# A minibinder against 4a-hydroxytetrahydrobiopterin dehydratase

Target, the dehydratase from Parachlamydia acanthamoebae: MDSQKGIKDLAQNDLSERAVVFQPLSKDQINHLILELGPNWSIDTTFTHIEKQLSFSNYMEGVDLVNWLARQAEEHNHHPDIYLGYKKMTLLLTTHNISALSLADFILAAKIEKYLSEHFN

Starting binder, 92 residues: SEEIRKRKERVKKLYREVIKDKSLALSAVAINLYQLAVKEGKSEELLERFEEVARKMLEFGDKIIPKPVDYPRLSAEEVLKVLEEAIEEAEQ

Folding the sequences together gives this model.
């Protein structure tokens, strides 16, 4: 399966405040989405969040990503947990008010992957 | 090589079976192992280890759920050692 095509399709989805985007996903839906997203995201044993670790070649790359993520979060009312350290970052995605994974989490993950491909590599 | 590519595809198929058929906890472990096999599975030796772990997960199910693993920060080899230890304990 073409993982780059899957990432582009997910990244183009609208994160606007439609209720369906923030509903809990089934196990089968999560299985499909995480494998489509690609190999750089891990999942927890309760299927409630996905996580990615990043490294940067310089400190400002991490700050730039934080600023971009903050604008995405405010625009779409969906806020990742961001842990910025020295040229490293941990991203944790979950839909906090339902304590579960929703389509919004995977759309944001895909947008992050698109951002990374365009700015780092 | 063609042998590595064929083994990698077999490994991916086995982990998809675990992901489909097992508990949430074991499915999460299998998803994380699938991702590592795709990303880091470049030698026959590593792929053989991934394959054996998958077959044991299919056979033993939840009896081999490991202690928590910090997947984003560990290498494939480090994660495999944790799973192999859990399998060894389950077999005893």
């Amino acid at each position: 399966m073409d993982s780059q095509k899957g990432i582009k399709d997910l990244a183009q989805n609208d994160l606007s405040e439609r209720a369906v985007v923030f509903q809990p996903l089934s196990k089968d839906q999560i299985n499909h989405l995480i494998l489509e997203l690609g190999p750089n995201w891990s999942i927890d044993t309760t299927f409630t969040h996905i996580e990615k670790q990043l490294s940067f070649s310089n400190y400002m790359e991490g700050v730039d990503l934080v600023n971009w993520l903050a604008r995405q979060a405010e625009e779409h009312n969906h806020h990742p947990d961001i842990y910025l350290g020295y040229k490293k970052m941990t991203l944790l995605l979950t839909t906090h008010n339902i304590s579960a994974l929703s389509l919004a989490d995977f759309i944001l993950a895909a947008k992050i992957e698109k951002y990374l491909s365009e700015h780092f590599n | 090589s063609e042998e590595i590519r064929k083994r990698k595809e077999r490994v991916k198929k086995l982990y998809r079976e675990v992901i489909k058929d097992k508990s949430l906890a074991l499915s999460a472990v299998a998803i994380n192992l699938y991702q590592l096999a795709v990303k880091e599975g470049k030698s026959e030796e590593l792929l053989e280890r991934f394959e054996e772990v998958a077959r044991k997960m299919l056979e033993f199910g939840d009896k081999i759920i490991p202690k928590p693993v910090d997947y984003p920060r560990l290498s494939a080899e480090e994660v495999l050692k944790v799973l192999e230890e859990a399998i060894e304990e389950a077999e005893q």

The target's site runs from a helix bearing Lys27, Asn31, Ile34 and Leu35, through a loop spanning Gly38 to Phe47, to the strand residues Glu51 and Gln53. The binder lays its second helix across this surface, flanked by its first helix and loops. All structures and binding effects here are computed, and none is measured. Each step modifies the running best, and substitutions are always in the binder.

## The middle and end of the second helix

The first step puts methionine in place of Ile31, which rests on target Ile34, Ile43 and Phe47, and tyrosine in place of Asn32, which meets target Ser42 and hydrogen-bonds to the target's Ile43 backbone. Predicted affinity is much lower, and no reliable binding arrangement emerges. Losing either the branched hydrophobic fit or the short amide could be responsible.

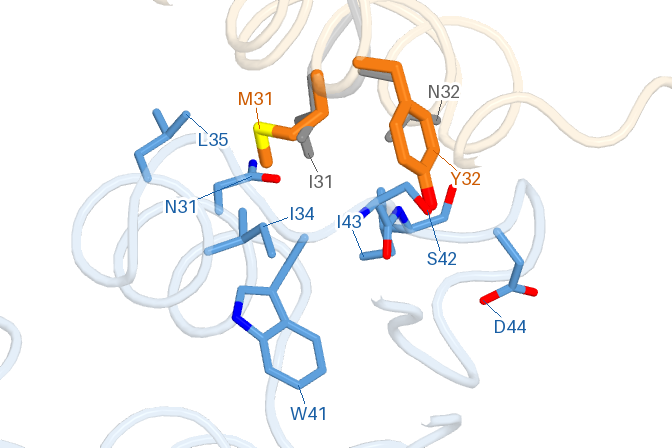
Met31 and Tyr32 are overlaid on the earlier pose near target Ile34, Ser42 and Ile43, with old side chains gray, new ones orange and target residues blue. Only one of the repeated predictions is pictured each time, with dashes for its possible hydrogen bonds; the text goes by what most predictions agree on, which may be fewer bonds.

Next comes asparagine in place of Gln35, which touches target Pro39 and hydrogen-bonds to the backbone of target Ile34 and Gly38, with alanine in place of Leu83, which has no lasting target contact. This better predicted binder becomes the running best. Asn35 keeps Pro39 and bonds instead to the target's Trp41 backbone, while binder Ile19 gains target Leu35. The shorter amide may seat the helix better, though Ala83 could contribute.

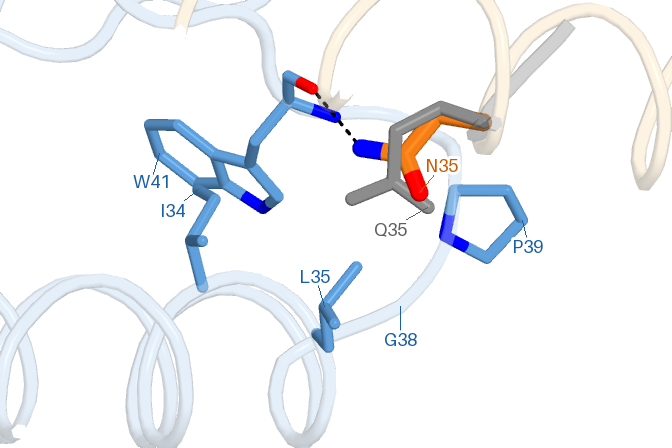
Asparagine replaces Gln35 beside target Ile34, Gly38, Pro39 and Trp41.

Histidine in place of Lys39 alters a residue that only grazes target Pro39 and Asn40. The variant is predicted to bind much worse. The ring packs against both, but binder Arg73 loses hold of target Gln53. Added contact at one edge may tilt the binder away from the other.

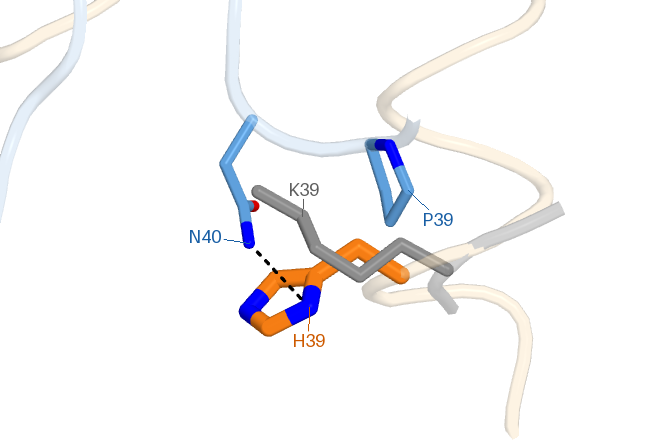
Histidine replaces Lys39 beside target Pro39 and Asn40.

One step combines proline in place of Leu24, serine in place of Asn32, glutamine in place of Tyr34 and leucine in place of Asn35. The originals respectively contact target Lys27 and Phe47; Ser42 and Ile43; Leu35; and Pro39 and Trp41. Predicted affinity is far lower, with no dependable pose. So much of the binding face changes that no single cause can be assigned.

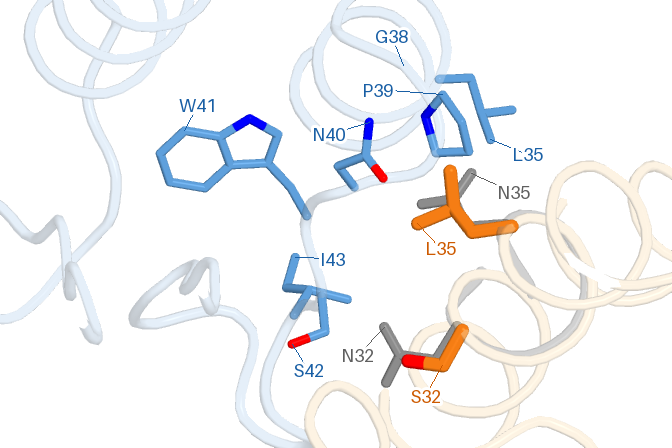
Leu35 and Ser32 are overlaid on the earlier pose beside target Pro39, Trp41, Ser42 and Ile43.

## Around target Lys27 and Phe47

Glutamate in place of Leu24 puts a charge where leucine lies against target Lys27 and Phe47. It is expected to help, and joins the running best. Glu24 keeps both contacts. Its methylene groups can still pack, and its carboxylate probably suits the positive lysine, although no salt bridge appears.

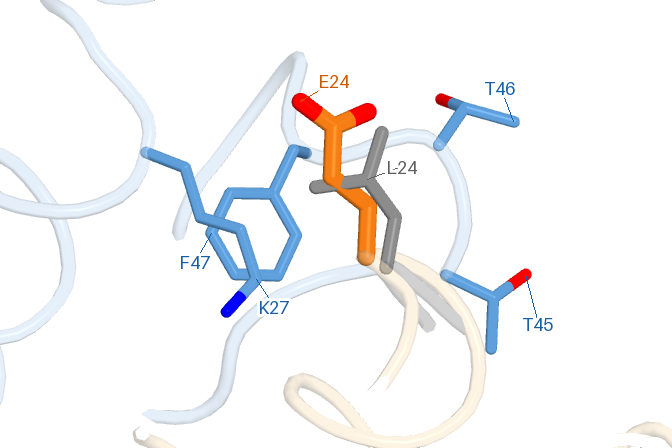
Glutamate replaces Leu24 near target Lys27 and Phe47.

The next step has isoleucine in place of Val29, which brushes target Thr45, and alanine in place of Ile31, the partner of target Ile34, Ile43 and Phe47. The result is a much poorer predicted binder. Ile29 reaches Thr45, but Ala31 scarcely meets the target, and binder Ile19 loses its backbone hydrogen bonds. Alanine likely leaves a hollow that contact at the rim cannot repay.

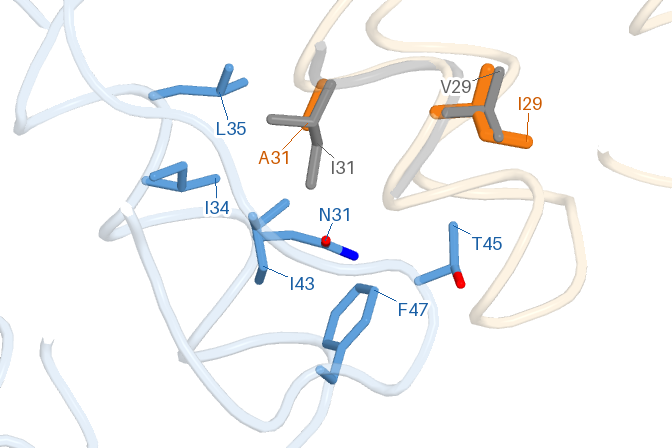
Alanine replaces Ile31 and isoleucine replaces Val29, facing target Ile34, Ile43, Thr45 and Phe47.

## The outer surface and the rims

Isoleucine in place of Arg7 changes a first-helix position with no steady target contact. Predicted affinity is lower. Ile7 also stays clear of the target, while binder Pro72 gains target Gln53 and binder Lys39 slips off target Pro39. The contacts offer no clear explanation.

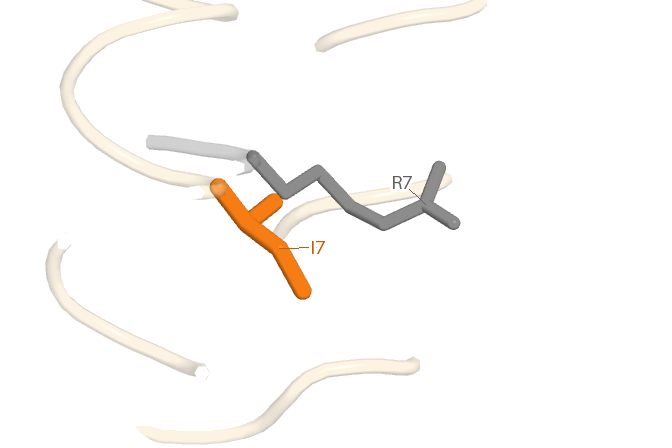
Isoleucine replaces Arg7, with no target residue close enough to show.

Another step pairs tyrosine in place of Glu24, against target Lys27 and Phe47, with arginine in place of Lys39, now resting on target Pro39. Predicted affinity is about unchanged, so the running best stands. Tyr24 keeps the same partners, and Arg39 adds a hydrogen bond to the target's Pro39 backbone. Aromatic packing may stand in for the charge, or the substitutions may offset each other.

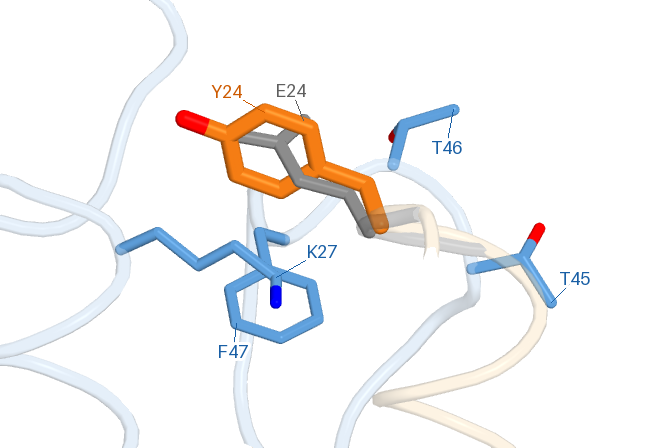
Tyrosine replaces Glu24 near target Lys27 and Phe47.

Then come arginine in place of Lys22, lysine in place of Ala28, tryptophan in place of Asn32 and leucine in place of Pro72. The outgoing residues respectively meet target Lys27; Thr45 and Phe47; Ser42 and Ile43; and Glu51. The combination is expected to hurt greatly, and yields no credible complex. Larger side chains at 28 and 32 plausibly crowd the target loop.

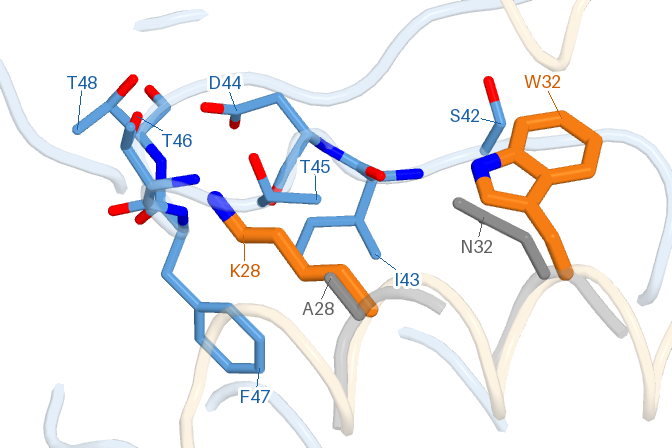
Trp32 and Lys28 are overlaid on the earlier pose along target Ser42 to Thr48.

## Where the target helix turns into its loop

The following step places phenylalanine in place of Asn35, which contacts target Pro39 and Trp41. It also brings isoleucine in place of Arg7, glutamate in place of Lys13 and leucine in place of Ala37, all without steady target contacts. The design is predicted to bind better, and all four substitutions enter the running best.

Phe35 spreads over target Ile34, Leu35, Gly38, Pro39 and Trp41, and binder Lys39 bonds to the target's Pro39 backbone, although binder Arg73 loses its salt bridge to target Glu51. A broad ring on this nonpolar corner is the likeliest benefit, but the substitutions share the credit, and Ile7 alone was unfavorable.

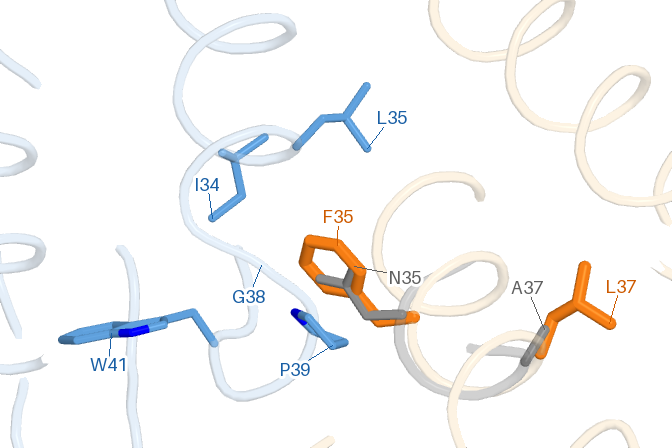
Phenylalanine replaces Asn35 and leucine replaces Ala37, near target Ile34, Leu35, Gly38, Pro39 and Trp41.

Tyrosine in place of Ile19 and tryptophan in place of Tyr34 alter residues that lie on target Leu35, with Ile19 also contacting target Lys27 and Asn31. Alongside are glutamine in place of Pro66, which skims target Thr45, and serine in place of Pro72, on target Glu51 and Gln53. Predicted affinity is much lower, and the pose is uncertain. The larger rings may crowd the target helix, or losing prolines may loosen the binder.

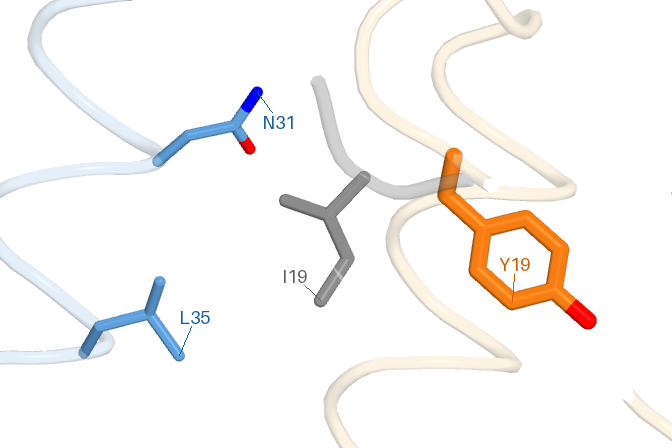
Tyrosine replaces Ile19 near target Asn31 and Leu35.

Threonine in place of Glu24, against target Lys27 and Phe47, accompanies tyrosine in place of Phe35, which covers the corner from target Ile34 to Trp41. This is a far poorer predicted binder. Thr24 retains its partners, while Tyr35 bonds to the backbone of target Ile34 and Gly38 but leaves target Leu35. Accommodating the hydroxyl may shift the ring, and the lost charge may also matter.

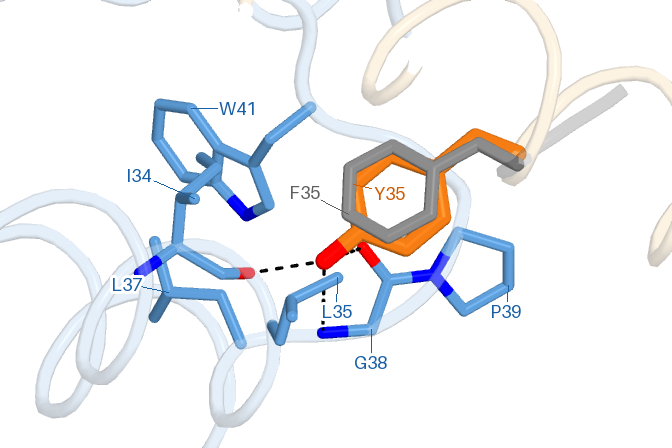
Tyrosine replaces Phe35 beside target Ile34, Leu35, Gly38, Pro39 and Trp41.

Leucine in place of Phe35, on that same corner, is the next step's only substitution. It is predicted to bind much worse. Leu35 of the binder reaches only target Gly38 and Pro39, and binder Ile19 loses its backbone hydrogen bonds. Hydrophobicity alone seems insufficient, and the ring's breadth probably matters.

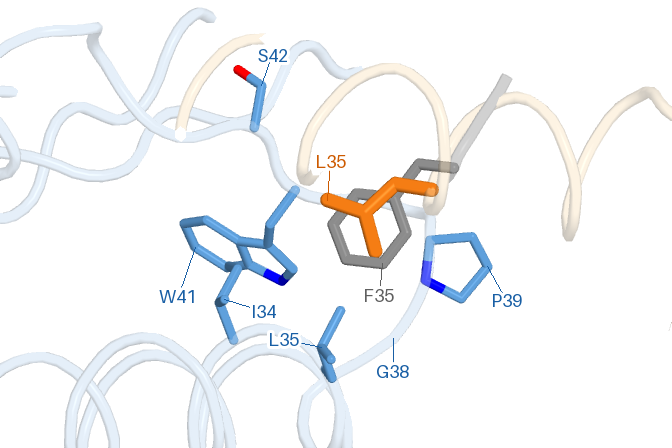
Leucine replaces Phe35 near target Ile34, Leu35, Gly38, Pro39 and Trp41.

## Along the binding face

One step joins arginine in place of Lys22, proline in place of Ser27, arginine in place of Ala28 and histidine in place of Phe35. Lys22 and Ser27 hydrogen-bond to target Lys27, Ser27 and Ala28 lie on target Phe47, and Phe35 covers the corner. Predicted affinity is far lower, without a trustworthy pose. Proline could distort the helix, and arginine may not fit where alanine did.

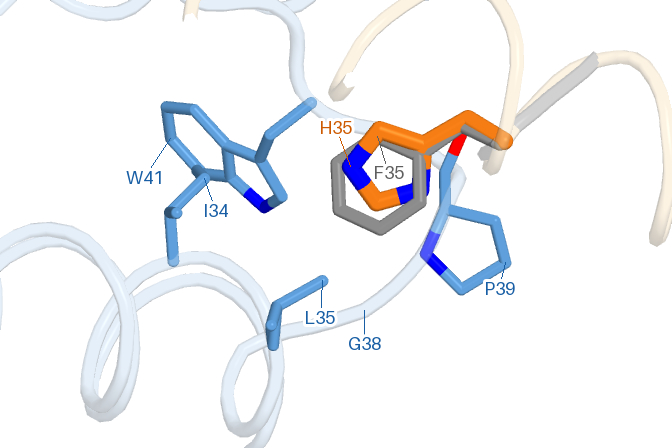
His35 is overlaid on the earlier pose near target Ile34, Leu35, Pro39 and Trp41.

Valine in place of Ile19 and phenylalanine in place of Tyr34 trim residues that both contact target Leu35. The pair is expected to hurt. Phe34 keeps that contact, whereas Val19 loses it while retaining its backbone hydrogen bonds, and binder Asn32 leaves target Ser42. Valine's shorter reach is a plausible cause.

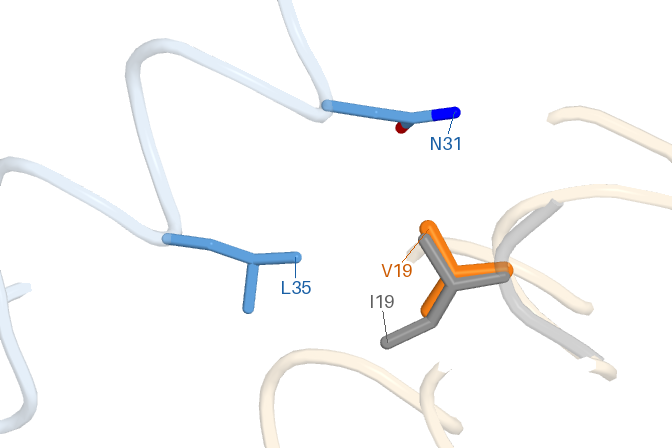
Valine replaces Ile19 near target Asn31 and Leu35.

Glutamine goes in place of both Glu24, on target Lys27 and Phe47, and Phe35, on the corner. Away from the target come isoleucine in place of Val11 and glutamate in place of Lys81. The variant is predicted to bind far worse. Both glutamines find backbone hydrogen bonds, but Gln35 covers less surface, and binder Ser27 and Ile31 lose target Phe47. The new bonds apparently cannot replace that packing.

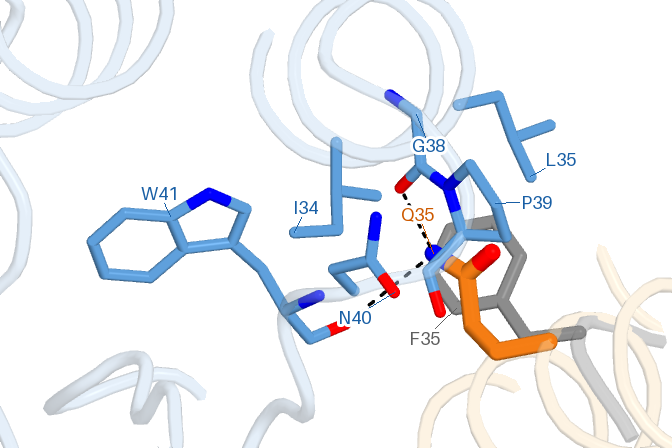
Glutamine replaces Phe35 near target Gly38, Pro39 and Trp41.

Another step introduces leucine in place of Glu24, glutamate in place of both Ala25 and Asn32, and glutamine in place of Phe35. The originals respectively meet target Lys27 and Phe47; Thr45, faintly; Ser42 and Ile43; and the corner. A much poorer predicted binder results, with no settled pose. Leu24 and Gln35 both held a pose in the starting binder, so suspicion falls on the new glutamates, especially Glu32, which cannot donate asparagine's hydrogen bond.

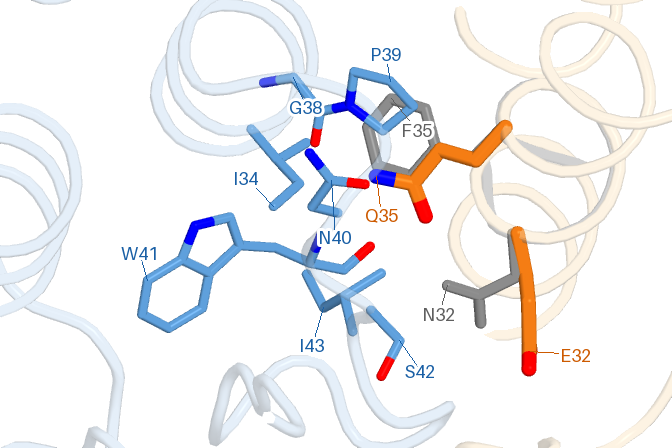
Gln35 and Glu32 are overlaid on the earlier pose near target Pro39, Trp41, Ser42 and Ile43.

Alanine in place of Glu24, on target Lys27 and Phe47, comes with glutamate in place of Ala25, which skims target Thr45. Also included are arginine in place of Lys39, on target Pro39, and lysine in place of Asp70, near the like-charged target Glu51. Predicted affinity is much lower. Ala24 and Arg39 preserve their contacts, Glu25 stays marginal, Lys70 finds no partner, and binder Ile31 loses target Phe47. Weaker packing there may outweigh any relief from repulsion.

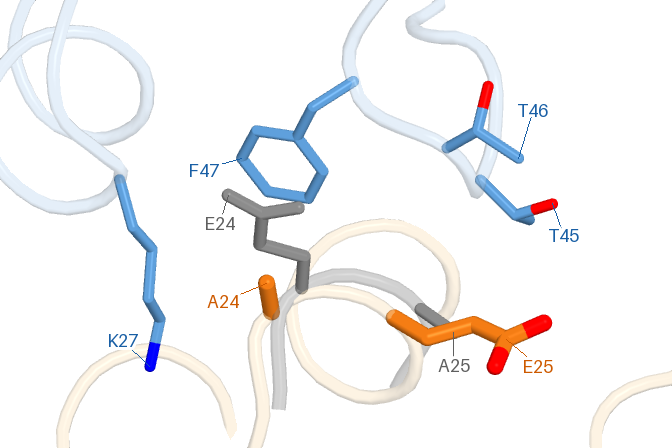
Alanine replaces Glu24 and glutamate replaces Ala25, near target Lys27, Thr45 and Phe47.

## The interface as a whole

The overall best carries Ile7, Glu13, Glu24, Phe35, Leu37 and Ala83. It is predicted to bind far better than the start, with a confidently modelled interface.

Final sequence: SEEIRKIKERVKELYREVIKDKSEALSAVAINLYFLLVKEGKSEELLERFEEVARKMLEFGDKIIPKPVDYPRLSAEEVLKVAEEAIEEAEQ

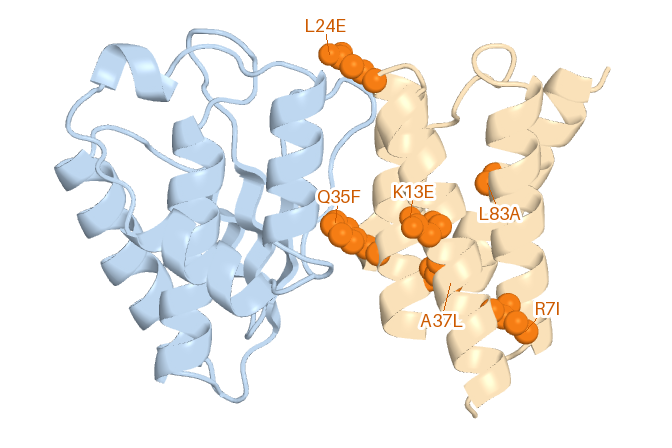
The final complex shows the target in pale blue, the binder in pale orange and side chains that differ from the start as orange spheres.

The predictions favor a helix with isoleucine at 31 against target Ile34, Ile43 and Phe47, and phenylalanine at 35 across the corner around target Pro39. Binder Ile19 and Tyr34 cover target Leu35. Near target Lys27, glutamate at 24 is preferred to leucine, and tyrosine may be tolerated. Small Ala28 and the backbone-binding amide of Asn32 appear to suit the target loop, although neither was varied alone.

The predictions disfavor leucine at 35 and histidine at 39, where a flexible lysine or perhaps arginine fits. Less directly, they argue against shrinking 19 or 31, adding bulk at 28 or 32, putting proline in the binding helix, and trading broad nonpolar contact for extra hydrogen bonds.